Designing a minibinder for a Halobacteriales recombinase domain

The surface this binder covers is a patchwork of loops, strand segments and short stretches of helix, mixing prolines, threonines and aromatic rings with charged side chains. It belongs to a resolvase/invertase-type recombinase catalytic domain-containing protein from Halobacteriales, and the sequence shown may be just one domain of that protein. The binder has 65 residues in three helices. All structures and outcomes here are computed: a prediction decides each comparison, and nothing is measured in an assay.

Target sequence: MPATETTGEIRAALYVRETLPTPAQKCRQKAIARLERLTAEGPLEGYSVTSWAKRIPVAGTDSGLERDRYNEFARWARENGIRLTPFFHTRECYSMETGEKRTELVLPAVCIALYEGDELQTVTPHATETTTVSVQDCLDRLSEQATGESQQTVLTAD

Starting binder: MEFESFDDMYDYFLIVAVAYNLKPALEEFAEILETSESEEEFWRRARRLMRRHIAEYMEEEEADN

The two are predicted to dock like this:
Amino acid sequence: MPATETTGEIRAALYVRETLPTPAQKCRQKAIARLERLTAEGPLEGYSVTSWAKRIPVAGTDSGLERDRYNEFARWARENGIRLTPFFHTRECYSMETGEKRTELVLPAVCIALYEGDELQTVTPHATETTTVSVQDCLDRLSEQATGESQQTVLTAD
Amino acid sequence: MEFESFDDMYDYFLIVAVAYNLKPALEEFAEILETSESEEEFWRRARRLMRRHIAEYMEEEEADN
Repeated sequence: MPATETTGEIRAALYVRETLPTPAQKCRQKAIARLERLTAEGPLEGYSVTSWAKRIPVAGTDSGLERDRYNEFARWARENGIRLTPFFHTRECYSMETGEKRTELVLPAVCIALYEGDELQTVTPHATETTTVSVQDCLDRLSEQATGESQQTVLTAD
Repeated sequence: MEFESFDDMYDYFLIVAVAYNLKPALEEFAEILETSESEEEFWRRARRLMRRHIAEYMEEEEADN
């Protein structure tokens, strides 16, 4: 029996930085409006919005939202042949005070992860061998895939 | 838009390119990142790249579409 039943259990987690420049503020607003619509119409079971930091140190033993999510997303990316760079990337930083170099992970300003249950299905933005997949591409695919192709069409937020 | 550091410029450009889905700009940006020999050269090339692509996108979207 081939047809897989998605039971409408997809949920989205939107991660945004606390401080956003104007283009990212617009991107966030559009993403939230589309997530509301997708939830109201049924492809999504629900969504969450969580603030996260722009950068975190890579070194360290502390568990935290950003590190745990990055580790999860990186594993998913590796298993699927996908790159999270340049949208998630590491940079070396130099402290003038201590002379010490630190590697920091830089997180994207807006990121959507989709889950079915506890299983990560995709993360955007990301890159494949030939193109990039944006948060808007992710939302477009959800609209096409689960609501019967409607072109969503937008019914903008009611 | 003035940027204080290479990292801030890089981050802002990625934000704009992703927010407006500027895929050709991302390709050219990756080339500049790989081929620049110094942070100063990167800043100069990236600023020019961003101004060009973003201005074209914003003008196209506002004027006409």

In the starting model, the binder's first helix forms salt bridges from D7 to target R91, from D8 to target K54, and from D11 to target R17 and K54. Binder Y10, Y12, L14, I15, V16 and V18 lie against a stretch of the target that includes P21, P23, P86, F87 and H89. The second helix reaches the target through K23 and L26. Each step edits the best design so far and is compared with it.

The first edit, A30I, is in the binder's second helix, where the alanine makes no steady contact with the target. What is the consequence for target engagement? It is predicted to be stronger, and A30I is carried forward. The isoleucine packs against target P86. Elsewhere, binder L14 meets target F87, and binder N21 and E27 gain hydrogen bonds to target D137 and T131, respectively. The larger nonpolar side chain probably spans a gap that alanine leaves open, helping its neighbours settle.

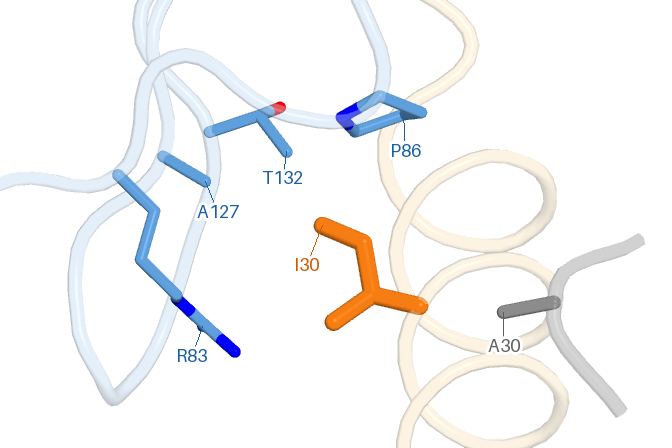
A30I near target R83, P86, A127 and T132, with the old side chain gray, the new one orange and target residues blue. The close-ups each come from a single predicted structure, whose polar contacts are dashed; the description keeps to bonds found in a majority of the models.

Binder E61, in the third helix, rests against target T22. Would switching to the E61F variant improve the design? No, the prediction is a setback, and the glutamate stays. The phenylalanine lies against target P23 instead. An aromatic ring on a proline is often a favorable pairing, so the contacts alone do not explain the loss.

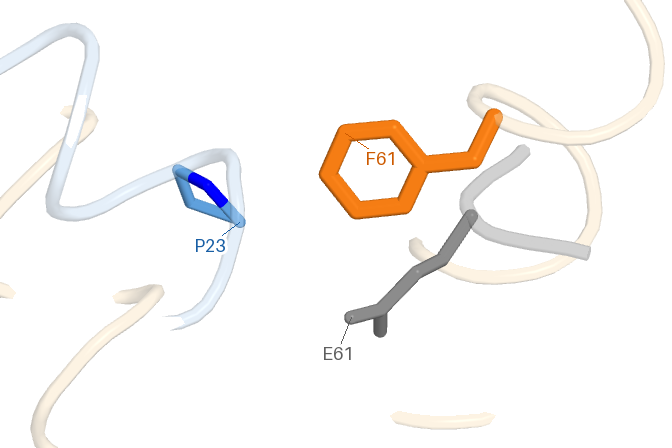
E61F near target P23, with the old binder laid onto the new pose.

L26F changes a second-helix leucine that packs against target F87 and T132. Is it true that this edit would impair recognition of the target? True: predicted recognition suffers badly, and the leucine is kept. The variant cannot be placed on the target with confidence, so there are no new contacts to read. A likely reason is that the broad, rigid ring does not fit the space leucine occupies.

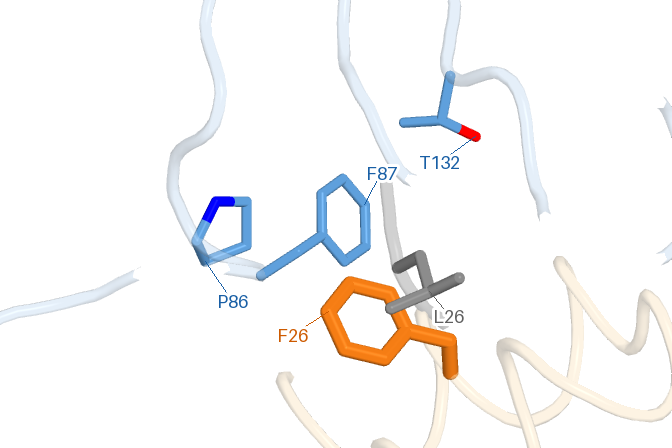
L26F with target P86, F87 and T132.

Binder D11, in the first helix, forms salt bridges with target R17 and K54 and also packs against K54. How would binding shift with D11R? It is predicted to weaken sharply, and the edit is dropped. No reliable bound arrangement emerges. Arginine would bring a positive charge up to positively charged partners, plausibly turning attraction into repulsion.

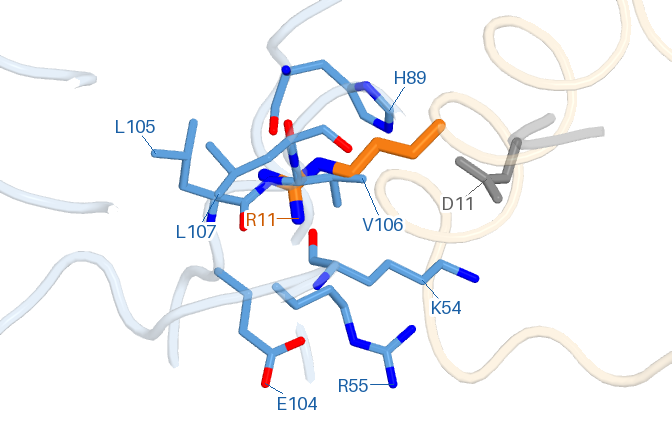
D11R laid onto the earlier design's pose, near target residues including K54, R55, H89 and V106.

In the second helix, binder E27 lies against target T131 and hydrogen bonds to it. What does E27M do to engagement? The model expects stronger engagement, and E27M joins the best design so far. Methionine gives up the hydrogen bond but packs against both target T130 and T131. Threonine carries a methyl group as well as a hydroxyl, so a flexible nonpolar chain may suit this loop better than a charge that prefers water.

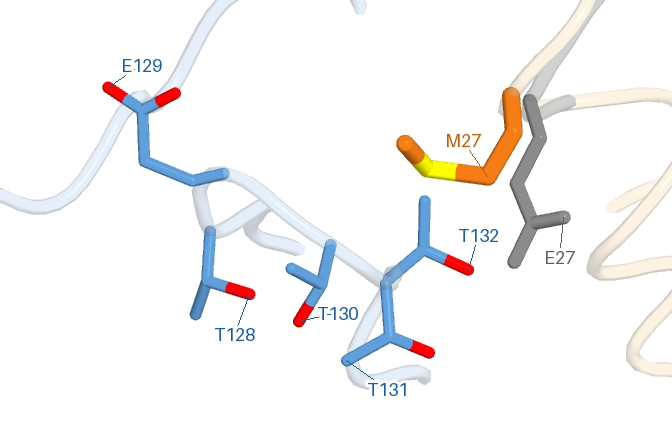
E27M beside the target stretch from T128 to T132.

Binder K23, also in the second helix, hydrogen bonds to the backbone of target T132 and forms a salt bridge with target D137. Would K23A be an improvement? No, it is a large predicted setback, and the lysine remains. The model finds no convincing placement for the variant. Alanine has neither the reach nor the charged amino group for those interactions, which probably help fix the binder's position.

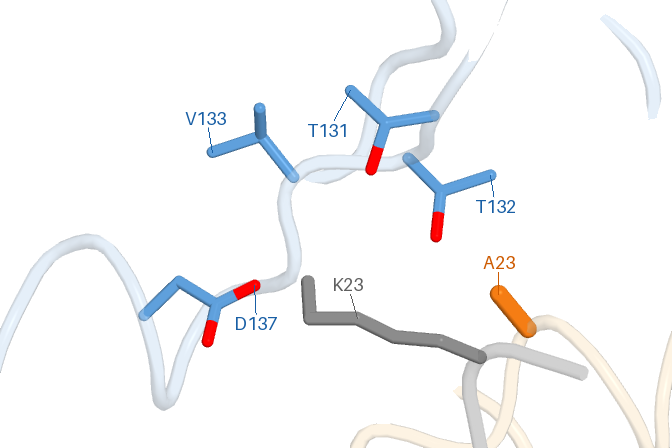
K23A with target T131, T132, V133 and D137.

Y20L alters the end of the binder's first helix, where the tyrosine has no steady target contact at this stage. Would it be true to say that recognition is impaired? Yes, the computed result is worse, and the tyrosine stays in place. The leucine only grazes target Q136. Since no steady contact is lost, the contacts offer no clear explanation.

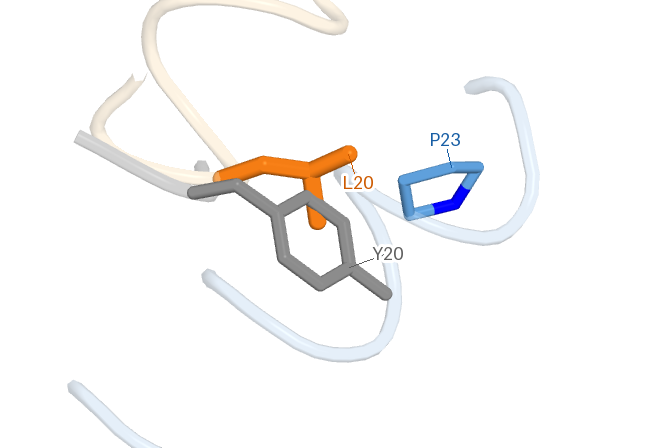
Y20L near target P23.

K23M returns to the binder lysine that engages the target's T132 backbone and D137 side chain. How would binding respond to a methionine here? It is expected to weaken greatly, so the edit is set aside. Again the model cannot settle on a bound position. Methionine keeps much of lysine's length yet fares poorly, as alanine does, which suggests that the charged, hydrogen-bonding tip is what matters.

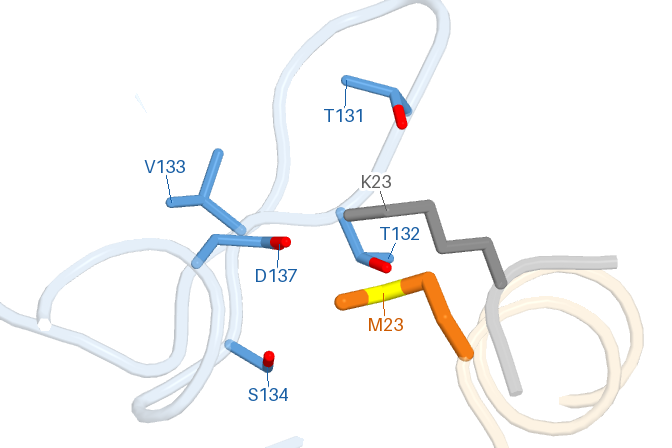
K23M laid onto the earlier design's pose, near target T131, T132, V133, S134 and D137.

D11N puts asparagine in place of the binder aspartate that pairs with target R17 and K54. What follows for engagement? The prediction is much weaker engagement, and D11 is retained. This variant also lacks a trustworthy pose. Asparagine is close to aspartate in size and shape but is neutral. Together with D11R, this points to a need for the negative charge itself.

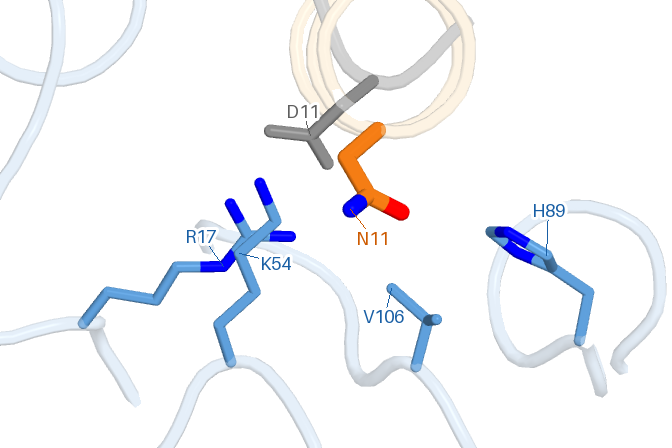
D11N laid onto the earlier design's pose, near target R17, K54, H89 and V106.

Binder Y10, in the first helix, packs against H89 on a target strand. Would the Y10M variant be a better design? Yes, it is a predicted improvement, and Y10M is carried forward. Methionine packs against the same histidine. Elsewhere, binder E61 picks up contact with target T22, while binder D7 stops packing against target R91. The flexible chain may fit the histidine more easily than a rigid ring, though the contacts do not establish this.

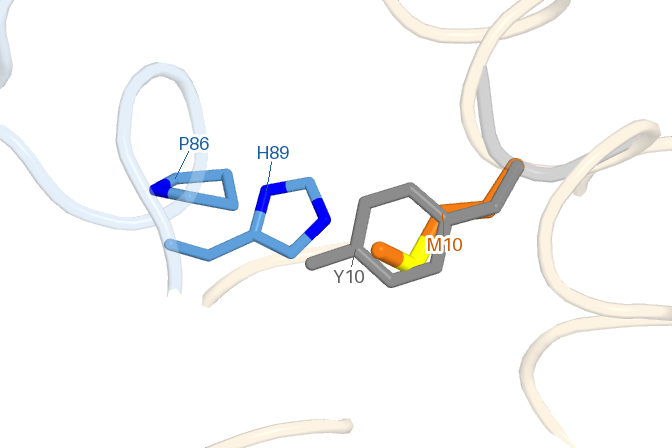
Y10M with target P86 and H89.

Binder N21 sits in the loop between the first two helices and hydrogen bonds to target S134 and D137. Is it true that N21Y would harm recognition? True, and the predicted harm is large, so the asparagine stays. The variant's position on the target becomes uncertain. A small amide can hydrogen bond at close range, whereas tyrosine probably crowds the site and holds its hydroxyl too far out to substitute.

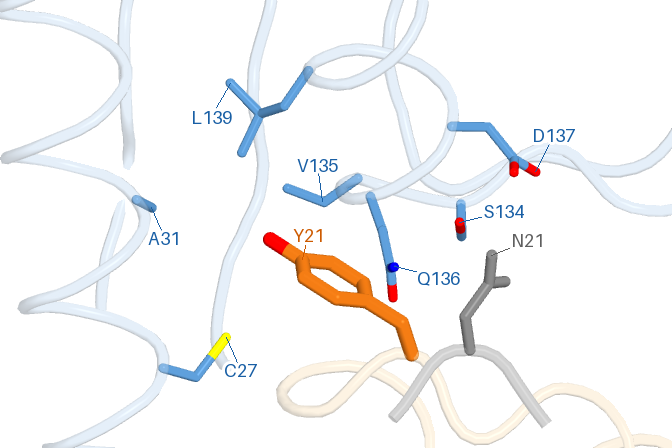
N21Y among target residues including C27, S134, Q136 and D137.

I30S changes the second-helix isoleucine that rests on target P86. Which way would binding move? It is predicted to fall steeply, and I30 is kept. Serine hardly reaches P86. Binder D7 regains its packing on target R91, while binder E61 loses target T22. Both alanine and serine fare worse than isoleucine here, consistent with a need for enough nonpolar bulk to cover the proline.

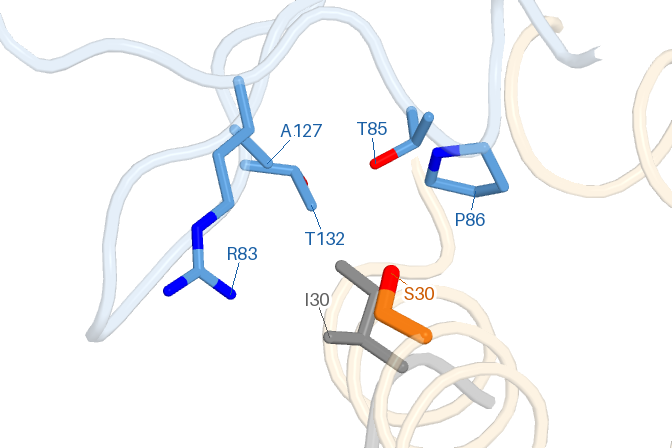
I30S with target R83, T85, P86, A127 and T132.

Binder I15, in the first helix, packs against target P21, A24 and A109. What effect does I15T have on engagement? The model predicts essentially no change, and the best design so far keeps I15. Threonine holds on to target P21 and A109 but loses A24, and binder D7 packs against target R91 again. Threonine branches at the same carbon as isoleucine, which may preserve enough of the fit.

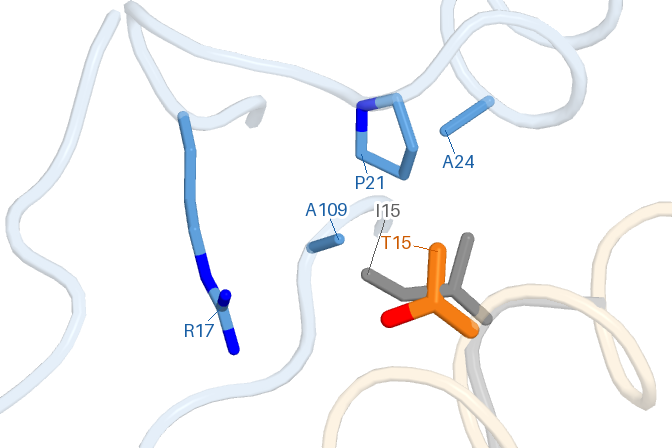
I15T with target R17, P21, A24 and A109.

L26A revisits the binder leucine that lies against target F87 and T132. Would adopting it improve the design? No, the computed setback is large, and the edit is discarded. Alanine still touches T132 but no longer reaches F87. With phenylalanine also faring badly, this site appears to need a particular size: long enough to meet the target's ring without crowding it.

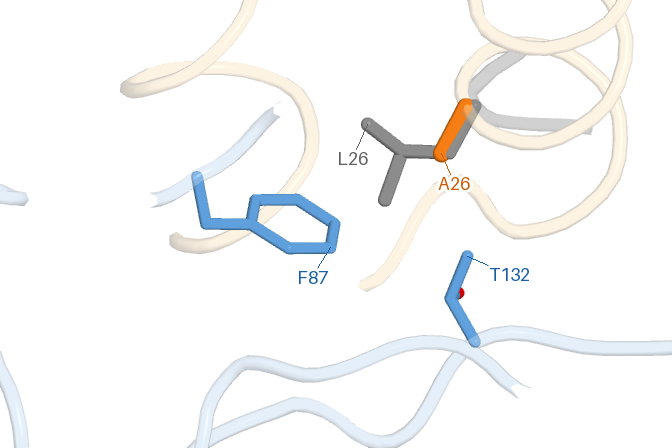
L26A with target F87 and T132.

E31R reverses a charge in the binder's second helix, at a glutamate with no steady target contact. Is it true that recognition would suffer? Not true: predicted recognition stays about level, and E31 is left as it is. The arginine finds no steady partner either. Charge probably matters little here because the side chain is away from the target.

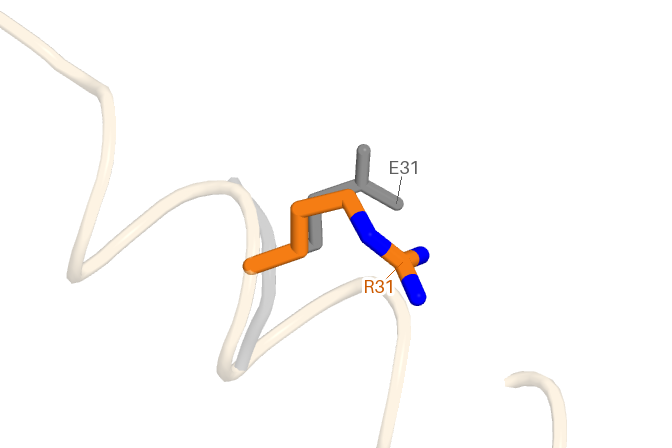
E31R, with no target residue close enough to be drawn.

The next step, Y20L+E34K+E61Q, edits all three helices. At this point binder Y20 packs against target P23, binder E34 forms a salt bridge with target R83, and binder E61 touches target T22. How would binding shift? It is predicted to strengthen, and all three edits are carried forward. Binder L20 just brushes target Q136, K34 packs against target R83 without the salt bridge, and Q61 only skims target K26. Binder I30 also gains contact with target R83, and binder Y57 with target P23.

That added packing may outweigh the lost salt bridge, but no single edit can take the credit. Y20L fares worse when tried alone on an earlier design, so its effect may depend on its surroundings, or the other edits may make up for it.

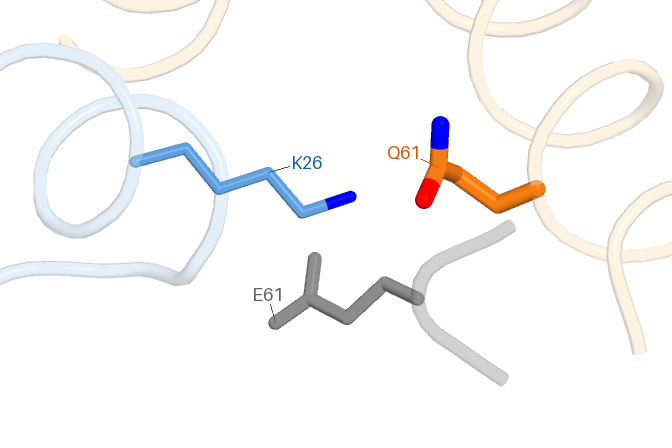
E61Q near target K26, with the old binder laid onto the new pose.

Binder M58, in the third helix, has no steady contact with the target. What does M58E mean for engagement? The prediction is about the same, and the methionine stays. Glutamate makes no steady contact either, which likely explains why such a different side chain is tolerated.

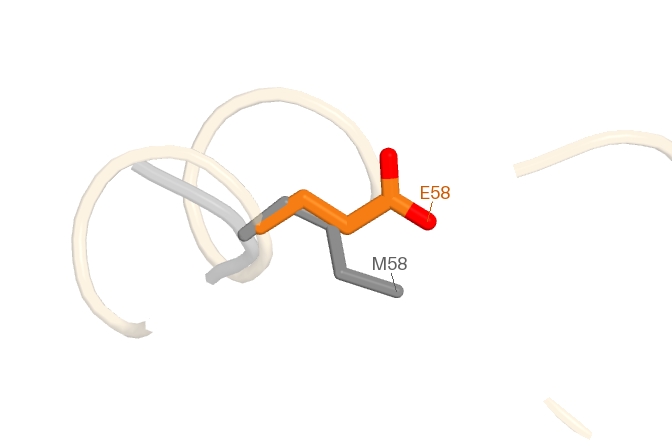
M58E, with no target residue close enough to be drawn.

The best design overall carries Y10M+Y20L+E27M+A30I+E34K+E61Q. It is predicted to bind far better than the starting design, and its interface is modelled with confidence.

Final binder: MEFESFDDMMDYFLIVAVALNLKPALMEFIEILKTSESEEEFWRRARRLMRRHIAEYMEEQEADN

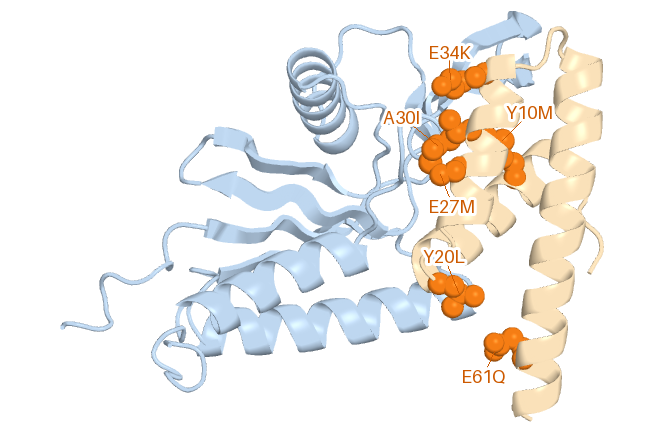
The whole final complex, with the target pale blue, the binder pale orange and side chains that differ from the start as orange spheres.

For this target, the predictions favor well-matched polar anchors around closely fitted nonpolar packing. Binder position 11 wants a negative charge facing target R17 and K54. Position 23 wants lysine's positive tip for target D137 and the T132 backbone, and position 21 suits a small hydrogen-bonding side chain beside target S134 and D137. Between these anchors, the model prefers leucine at binder position 26 against target F87, isoleucine at 30 over target P86, methionine at 27 along target T130 to T132, and methionine at 10 against target H89.

Binder position 15 tolerates threonine, and positions 31 and 58 accept the charge changes tried, while the edits at 20, 34 and 61 are supported only as a set. The predictions argue against removing the charge at 11 or 23, reversing it at 11, shrinking 26 or 30, and placing an aromatic ring at 21, 26 or 61.